Client: The target is an acyl dehydratase from Gammaproteobacteria.

Target sequence: MKTVKISIDDIFIGMEVSSKRVITESDINDFAKLSGDTNPIHLDENYAKNSRYRKKIAHGLLSASFFSALFGTKLPGTGCVYTSQSLKFKRPIYVGDEVNTYIKVKSIDKKTNKIIFITQCIVNSKIAIDGEAEILIP

Starting nanobody, numbered sequentially along the chain: QVQLQESGGGLVQPGGSLRLSCAASGSISDDYYMGWYRQPPGKQREWVATIGKKDKLFYADSVKGRFAISRDNAKNTVYLQMNDLKPEDTAVYYCNAQNDKSDSWGQGTQVTVSS

Modelled complex:
């Protein structure tokens, strides 16, 4: 398996990476099984139809997990430690939506080897998930 | 404190090319990451390309293979060669100089890609 590891000396403010992923019903079912989050808003079509969302929605944390993939595989890559994450779930994400996931360096503290990232999931050109993460490069 | 002045923006057709220049008022050699950022209409500013220490080159995925960043230390100037331009490259392009102690921005230059 090819690994990426970026030195803190090569990281700069505004540096970003991204990914795109279409959310499938299988993804939602797998996440419900793995997490135990079987809330019918995610799994039951009749329940969701009568909700404010009108359709089943993906777990917010399923989509937020895509940040972790970017940290661990692209920026900084192998060896980083994901120490904190704030999240605001601004818009629902539905089956078939293409989630554009971004992480962007906001600040770097070379005394502590900690980096603050802006983390966003964007669907249909609107922010669906917004937040910040702290990453340590030991 | 480094002061930055961009130039070279304009109107271009899809598939065309532009070269942006960023003139700096002080030394921009070894100590700085020099970069280009852009703000598309109605969107947040996004990173485009950076030339860092030891002239390491970094590019956003959306511009790899189409854009090339370079610098001329004798002229204190950084360039962004933009080829195969697409409508989604339309934005105000900003030059940035940063190191551990400072973060300087230019005023921006407009690039518009349309037929």
């Amino acid at each position: 398996m090819k690994t990426v590891k970026i030195s803190i000396d090569d990281i700069f403010i505004g540096m970003e990476v991204s990914s795109k992923r279409v959310i499938t019903e299988s993804d939602i079912n797998d996440f419900a099984k793995l997490s135990g989050d079987t809330n019918p808003i995610h799994l039951d079509e009749n329940y969701a139809k009568n909700s404010r969302y009108r359709k089943k929605i993906a777990h917010g944390l399923l989509s937020a997990s895509f940040f972790s993939a970017l940290f661990g595989t692209k920026l900084p890559g192998t060896g980083c430690v994901y120490t904190s994450q704030s999240l605001k779930f601004k818009r629902p994400i539905y089956v078939g939506d293409e989630v554009n996931t971004y992480i962007k360096v906001k600040s770097i503290d070379k005394k502590t080897n900690k980096i603050i990232f802006i983390t966003q999931c964007i669907v249909n050109s609107k922010i669906a998930i917004d937040g910040e993460a702290e990453i340590l490069i030991p | 404190q480094v002061q930055l002045q961009e130039s070279g923006g304009g109107l271009v057709q899809p598939g065309g090319s532009l070269r942006l220049s960023c003139a700096a008022s002080g030394s921009i050699s070894d100590d700085y990451y020099m970069g280009w950022y852009r703000q598309p209409p109605g969107k947040q500013r996004e990173w485009v390309a950076t030339i860092g220490k030891k002239d390491k080159l970094f590019y956003a995925d959306s511009v790899k293979g189409r854009f090339a960043i370079s610098r001329d230390n004798a002229k204190n100037t950084v360039y962004l060669q933009m080829n195969d331009l697409k409508p989604e490259d339309t934005a105000v392009y900003y030059c940035n100089a940063q190191n551990d102690k400072s973060d300087s921005w230019g005023q921006g230059t407009q690039v518009t890609v349309s037929s």

Consultant: All structures and effects here come from a model's predictions of the interface, not from measurements.

Client: What does Y33E do to the binder?

Consultant: Y33, in CDR1, hydrogen-bonds to the backbone of target D9 and rests against target F12. Glutamate is expected to reduce affinity. No reliable binding pose emerges, but losing the ring and placing a negative charge near the target's aspartates may both hurt.

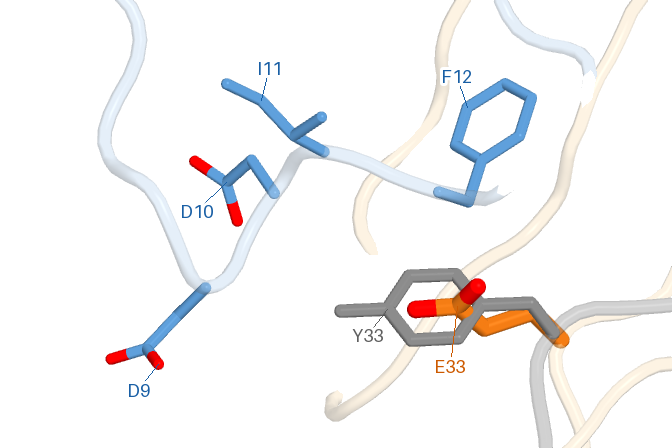
Y33E beside target D9, D10, I11 and F12, with the old side chain gray, the new one orange and target residues blue. Throughout, dashed lines are the polar contacts of just the one model drawn; the text follows the consensus of the predictions, so the two can differ.

Client: What about K53H with K56H, in CDR2?

Consultant: K53 sits near the like charge of target K110, while K56 forms a salt bridge with target D10. Together the substitutions are expected to reduce affinity. The pose is uncertain. Mostly neutral histidine would probably weaken the bridge, though neither change can be blamed alone.

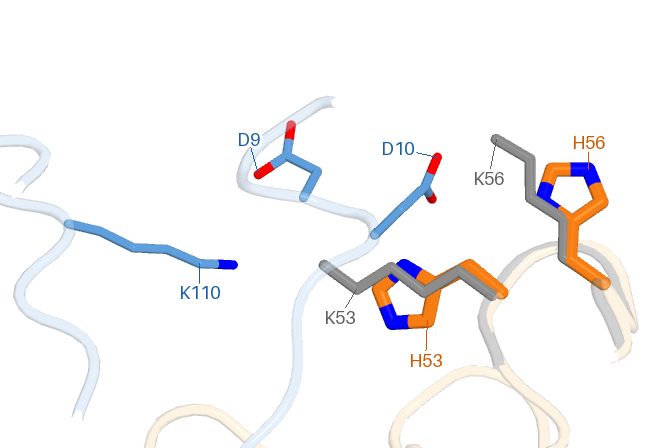
K53H and K56H laid onto the earlier design's pose, with target D9, D10 and K110.

Client: And Q98N, in CDR3?

Consultant: Q98 touches target I13 and hydrogen-bonds to its backbone. Reduced affinity is expected. The model cannot place this design confidently; asparagine keeps the amide but, being one carbon shorter, may not reach that backbone.

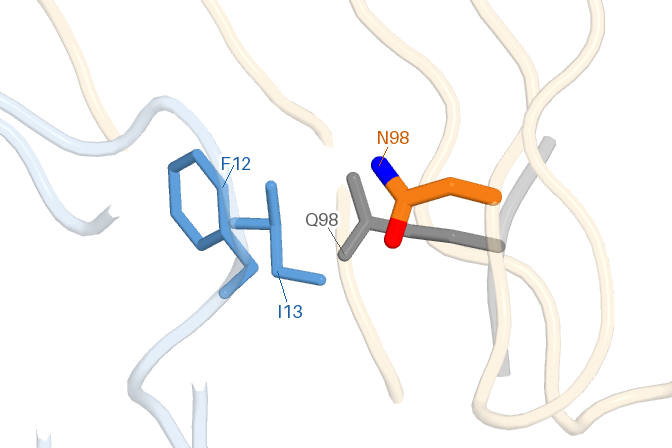
Q98N with target F12 and I13.

Client: How does Y33R fare with F58I?

Consultant: Y33 meets target D9 and F12, and F58, in CDR2, lies against target D10, F12 and M15. This pair is expected to reduce affinity. There is no dependable pose, but removing two aromatic rings around F12 plausibly costs packing.

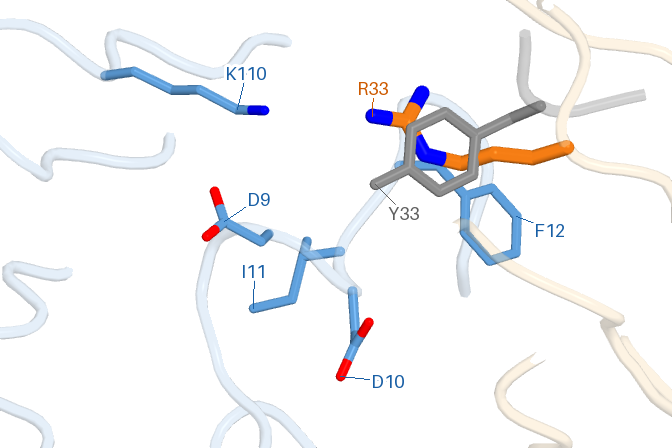
Y33R with target D9, D10, I11, F12 and K110.

Client: What happens with D103N?

Consultant: D103, in CDR3, has no consistent contact with the target. The substitution is expected to enhance affinity, and this design replaces the starting one as the running best. N103 only grazes target I13, so removing a negative charge may matter more than the new contact.

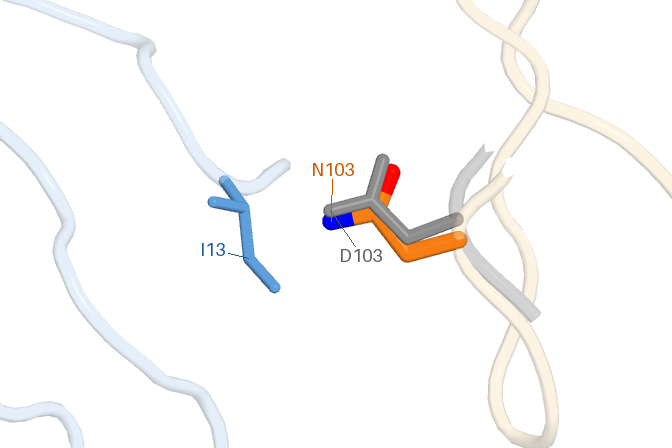
D103N with target I13.

Client: Building on that, what does K56P do?

Consultant: K56 lies against target D10 and pairs with its charge. Proline is expected to reduce affinity sharply. No trustworthy pose results. Proline cannot form the salt bridge, and its rigid backbone may also distort CDR2.

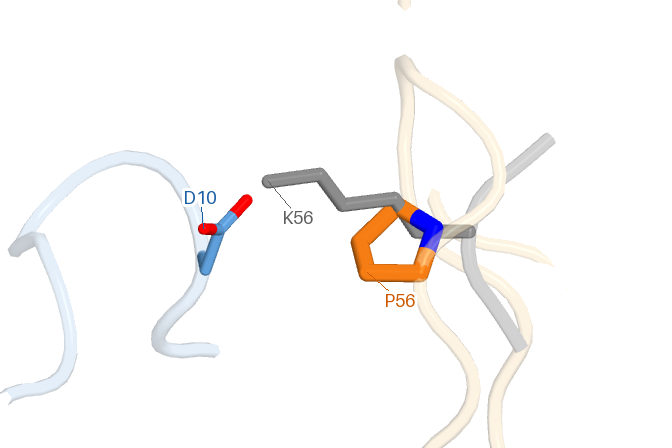
K56P with target D10.

Client: How about N103Y?

Consultant: N103 makes only glancing contact with target I13. Expected affinity is about the same with tyrosine, so asparagine stays. The ring does settle against I13, without evident benefit, which fits the idea that being uncharged matters more here than size.

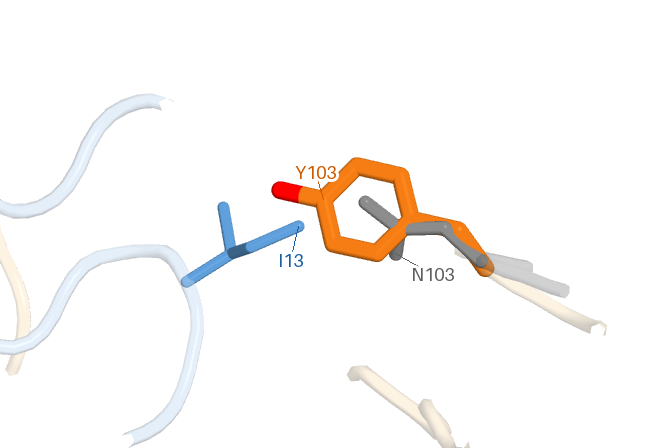
N103Y with target I13.

Client: And D100W?

Consultant: D100, in CDR3, sits against target K110 and forms a salt bridge with it. A large reduction in affinity is expected. The new contacts are uncertain, but tryptophan gives up the charge pairing and may be too bulky for this spot.

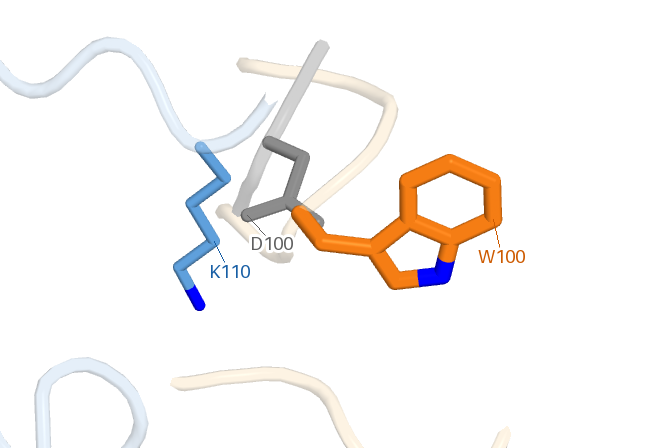
D100W with target K110.

Client: What comes of K56N?

Consultant: This again replaces the lysine that bridges to target D10. It is expected to reduce affinity. N56 scarcely reaches D10, suggesting that a short, neutral amide is a poor substitute for a long, positive side chain.

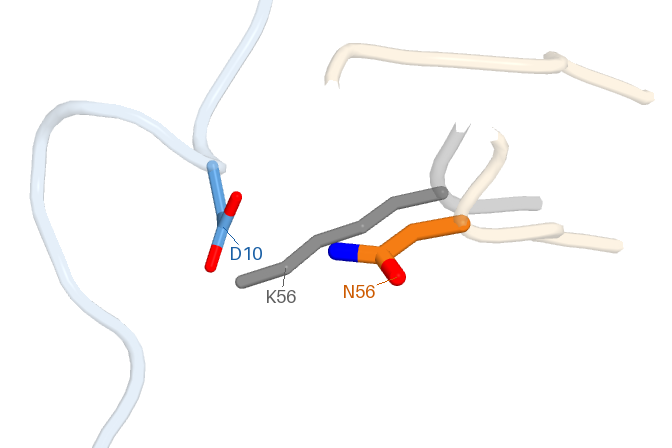
K56N with target D10.

Client: What about I28V together with M34V?

Consultant: Both positions are in CDR1, and neither steadily touches the target. The pair is expected to enhance affinity, and joins D103N in the running best. Neither valine makes a steady contact either, so the contacts do not explain the gain. An effect on loop shape is possible, from either or both.

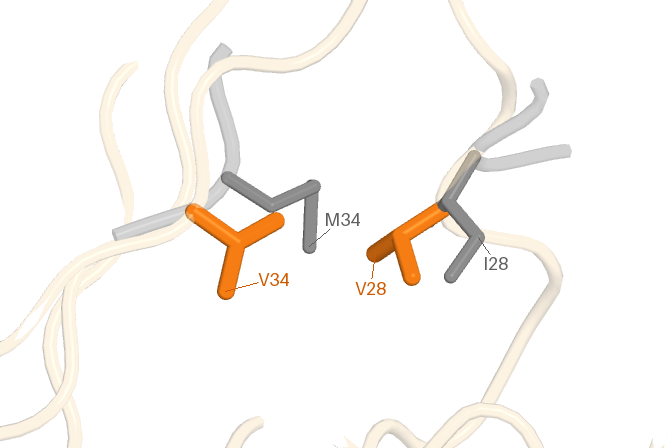
I28V and M34V, with no target residue close enough to draw.

Client: How does Y33L do on that background?

Consultant: Y33 still bonds to the backbone of target D9 and leans on target F12. Leucine is expected to reduce affinity greatly. It keeps the F12 contact but loses the hydrogen bond, so hydrophobic contact alone seems insufficient.

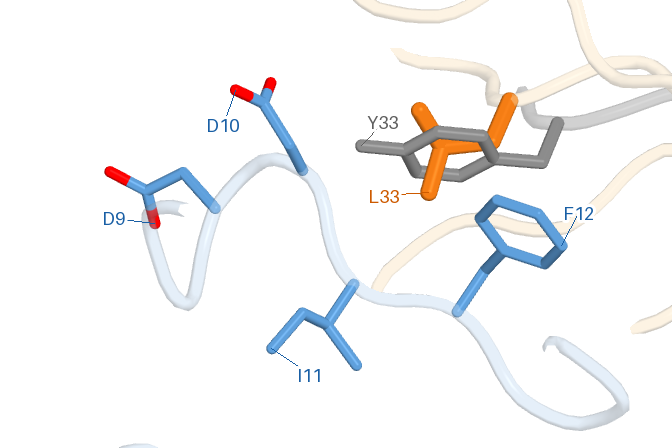
Y33L with target D9, D10, I11 and F12.

Client: And Y33E combined with D100S?

Consultant: Y33 engages target D9 and F12, while D100 pairs with target K110. The expected result is reduced affinity. E33 still touches F12 but lacks the bond to D9, and S100 has no stable target contact. Either lost polar interaction could be responsible.

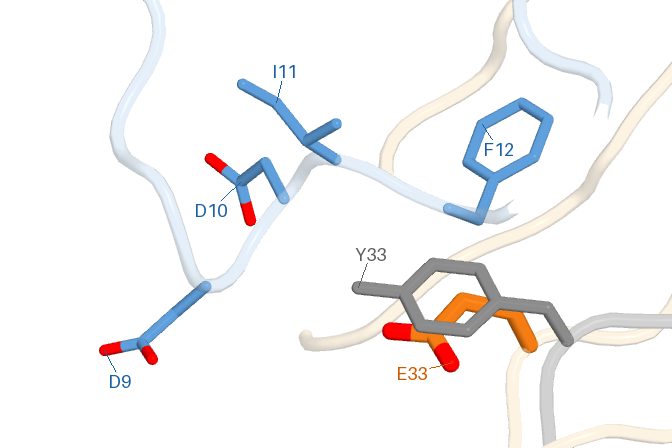
Y33E with target D9, D10, I11 and F12.

Client: What does Y32W change?

Consultant: Y32, in CDR1, makes no lasting target contact. Affinity is expected to stay roughly level, and the running best keeps tyrosine. Tryptophan finds no steady partner either, which probably explains why the larger ring adds nothing.

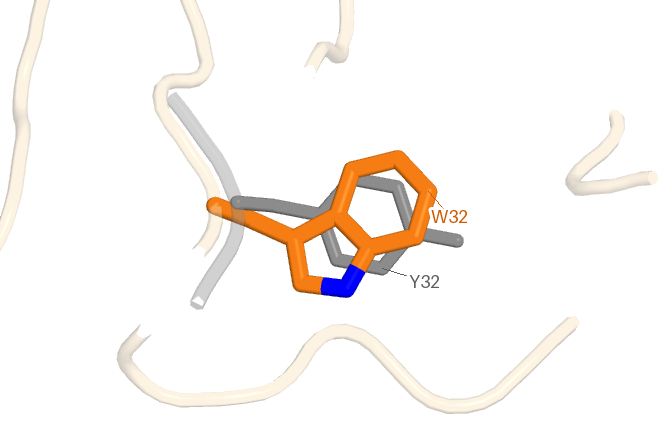
Y32W, with no target residue near enough to show.

Client: What about Y33H?

Consultant: The tyrosine's partners are again the backbone of target D9 and target F12. Histidine is expected to enhance affinity, and is carried into the running best. H33 keeps both interactions and also touches target D10. Elsewhere, binder D100 gains packing against target K110, while binder Y37 loses its contact with target G14, and binder W47 with target E16. A compact ring that can still donate a hydrogen bond may simply fit better here.

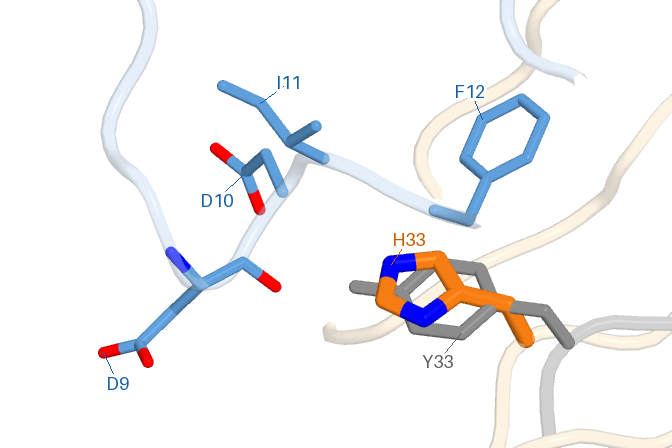
Y33H with target D9, D10, I11 and F12.

Client: How does K56R fare with N103D?

Consultant: K56 bridges to target D10, and N103 brushes target I13. The combination is expected to reduce affinity. R56 preserves the packing and salt bridge, whereas D103 has no steady contact. Since D103N alone helped earlier, its reversal is the likelier cause, though arginine may contribute.

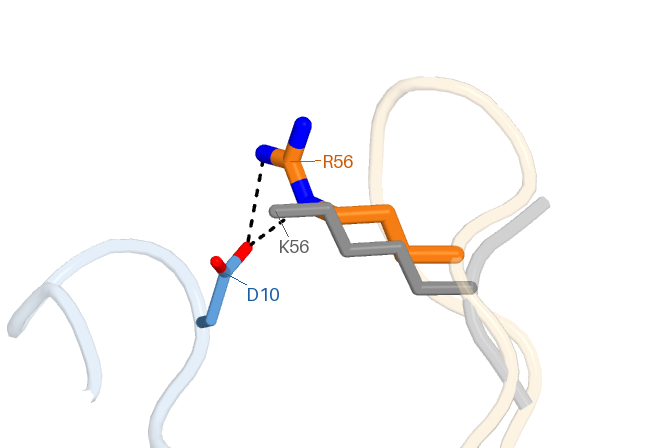
K56R with target D10.

Client: And K53Y?

Consultant: K53 lies close to target K110, positive beside positive. Little change in affinity is expected, so lysine stays. Y53 removes that pairing and rests on target D9. Binder Y37 regains target G14, but binder H33 loses target D10. These shifts may cancel, or the repulsion may have been minor.

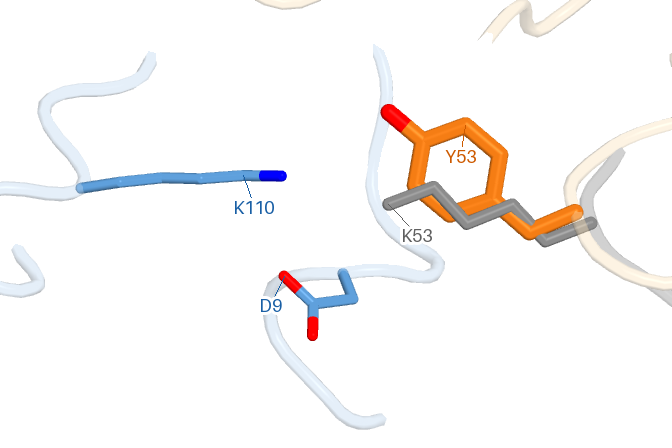
K53Y with target D9 and K110.

Client: Which design is best overall?

Consultant: The one carrying I28V, Y33H, M34V and D103N. It is expected to enhance affinity greatly over the start, although its predicted interface is only moderately confident.

Its sequence: QVQLQESGGGLVQPGGSLRLSCAASGSVSDDYHVGWYRQPPGKQREWVATIGKKDKLFYADSVKGRFAISRDNAKNTVYLQMNDLKPEDTAVYYCNAQNDKSNSWGQGTQVTVSS

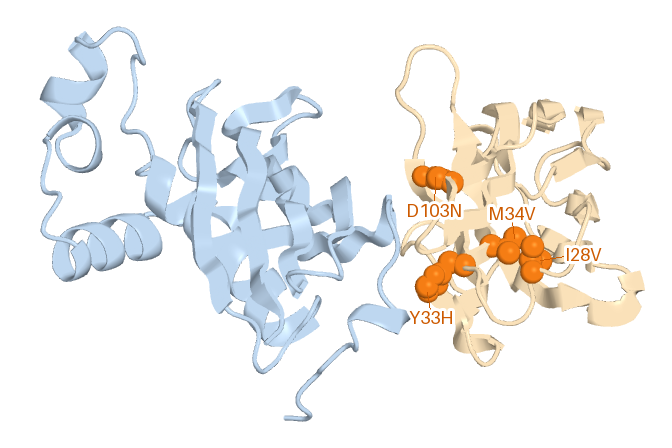
The whole final complex, with the target pale blue, the binder pale orange and side chains that differ from the start as orange spheres.

Client: So what does this target want from a binder?

Consultant: The predictions favor packing around target F12, supported by backbone hydrogen bonds and salt bridges. Binder H33, W47, T50, F58 and Q98 surround F12, while binder Y37 and Q98 bond to the backbone of target I13. The case for Y37, W47 and T50 rests on modelled contacts alone, and F58 changes only alongside another substitution.

On the binder, position 33 does best with a ring that can hydrogen-bond to target D9, histidine ahead of tyrosine. Position 98 appears to need glutamine's reach. Position 56 favors a long, positive side chain facing target D10, and position 100 a negative one facing target K110. An uncharged residue suits 103, and the valine pair at 28 and 34 is favored for reasons the contacts do not reveal.

The predictions argue against glutamate or leucine at 33, shortening 98, aspartate at 103, and giving up either salt bridge, especially through proline at 56 or tryptophan at 100. Larger aromatic side chains at 32, 53 or 103 bring no expected gain, even where they add contact.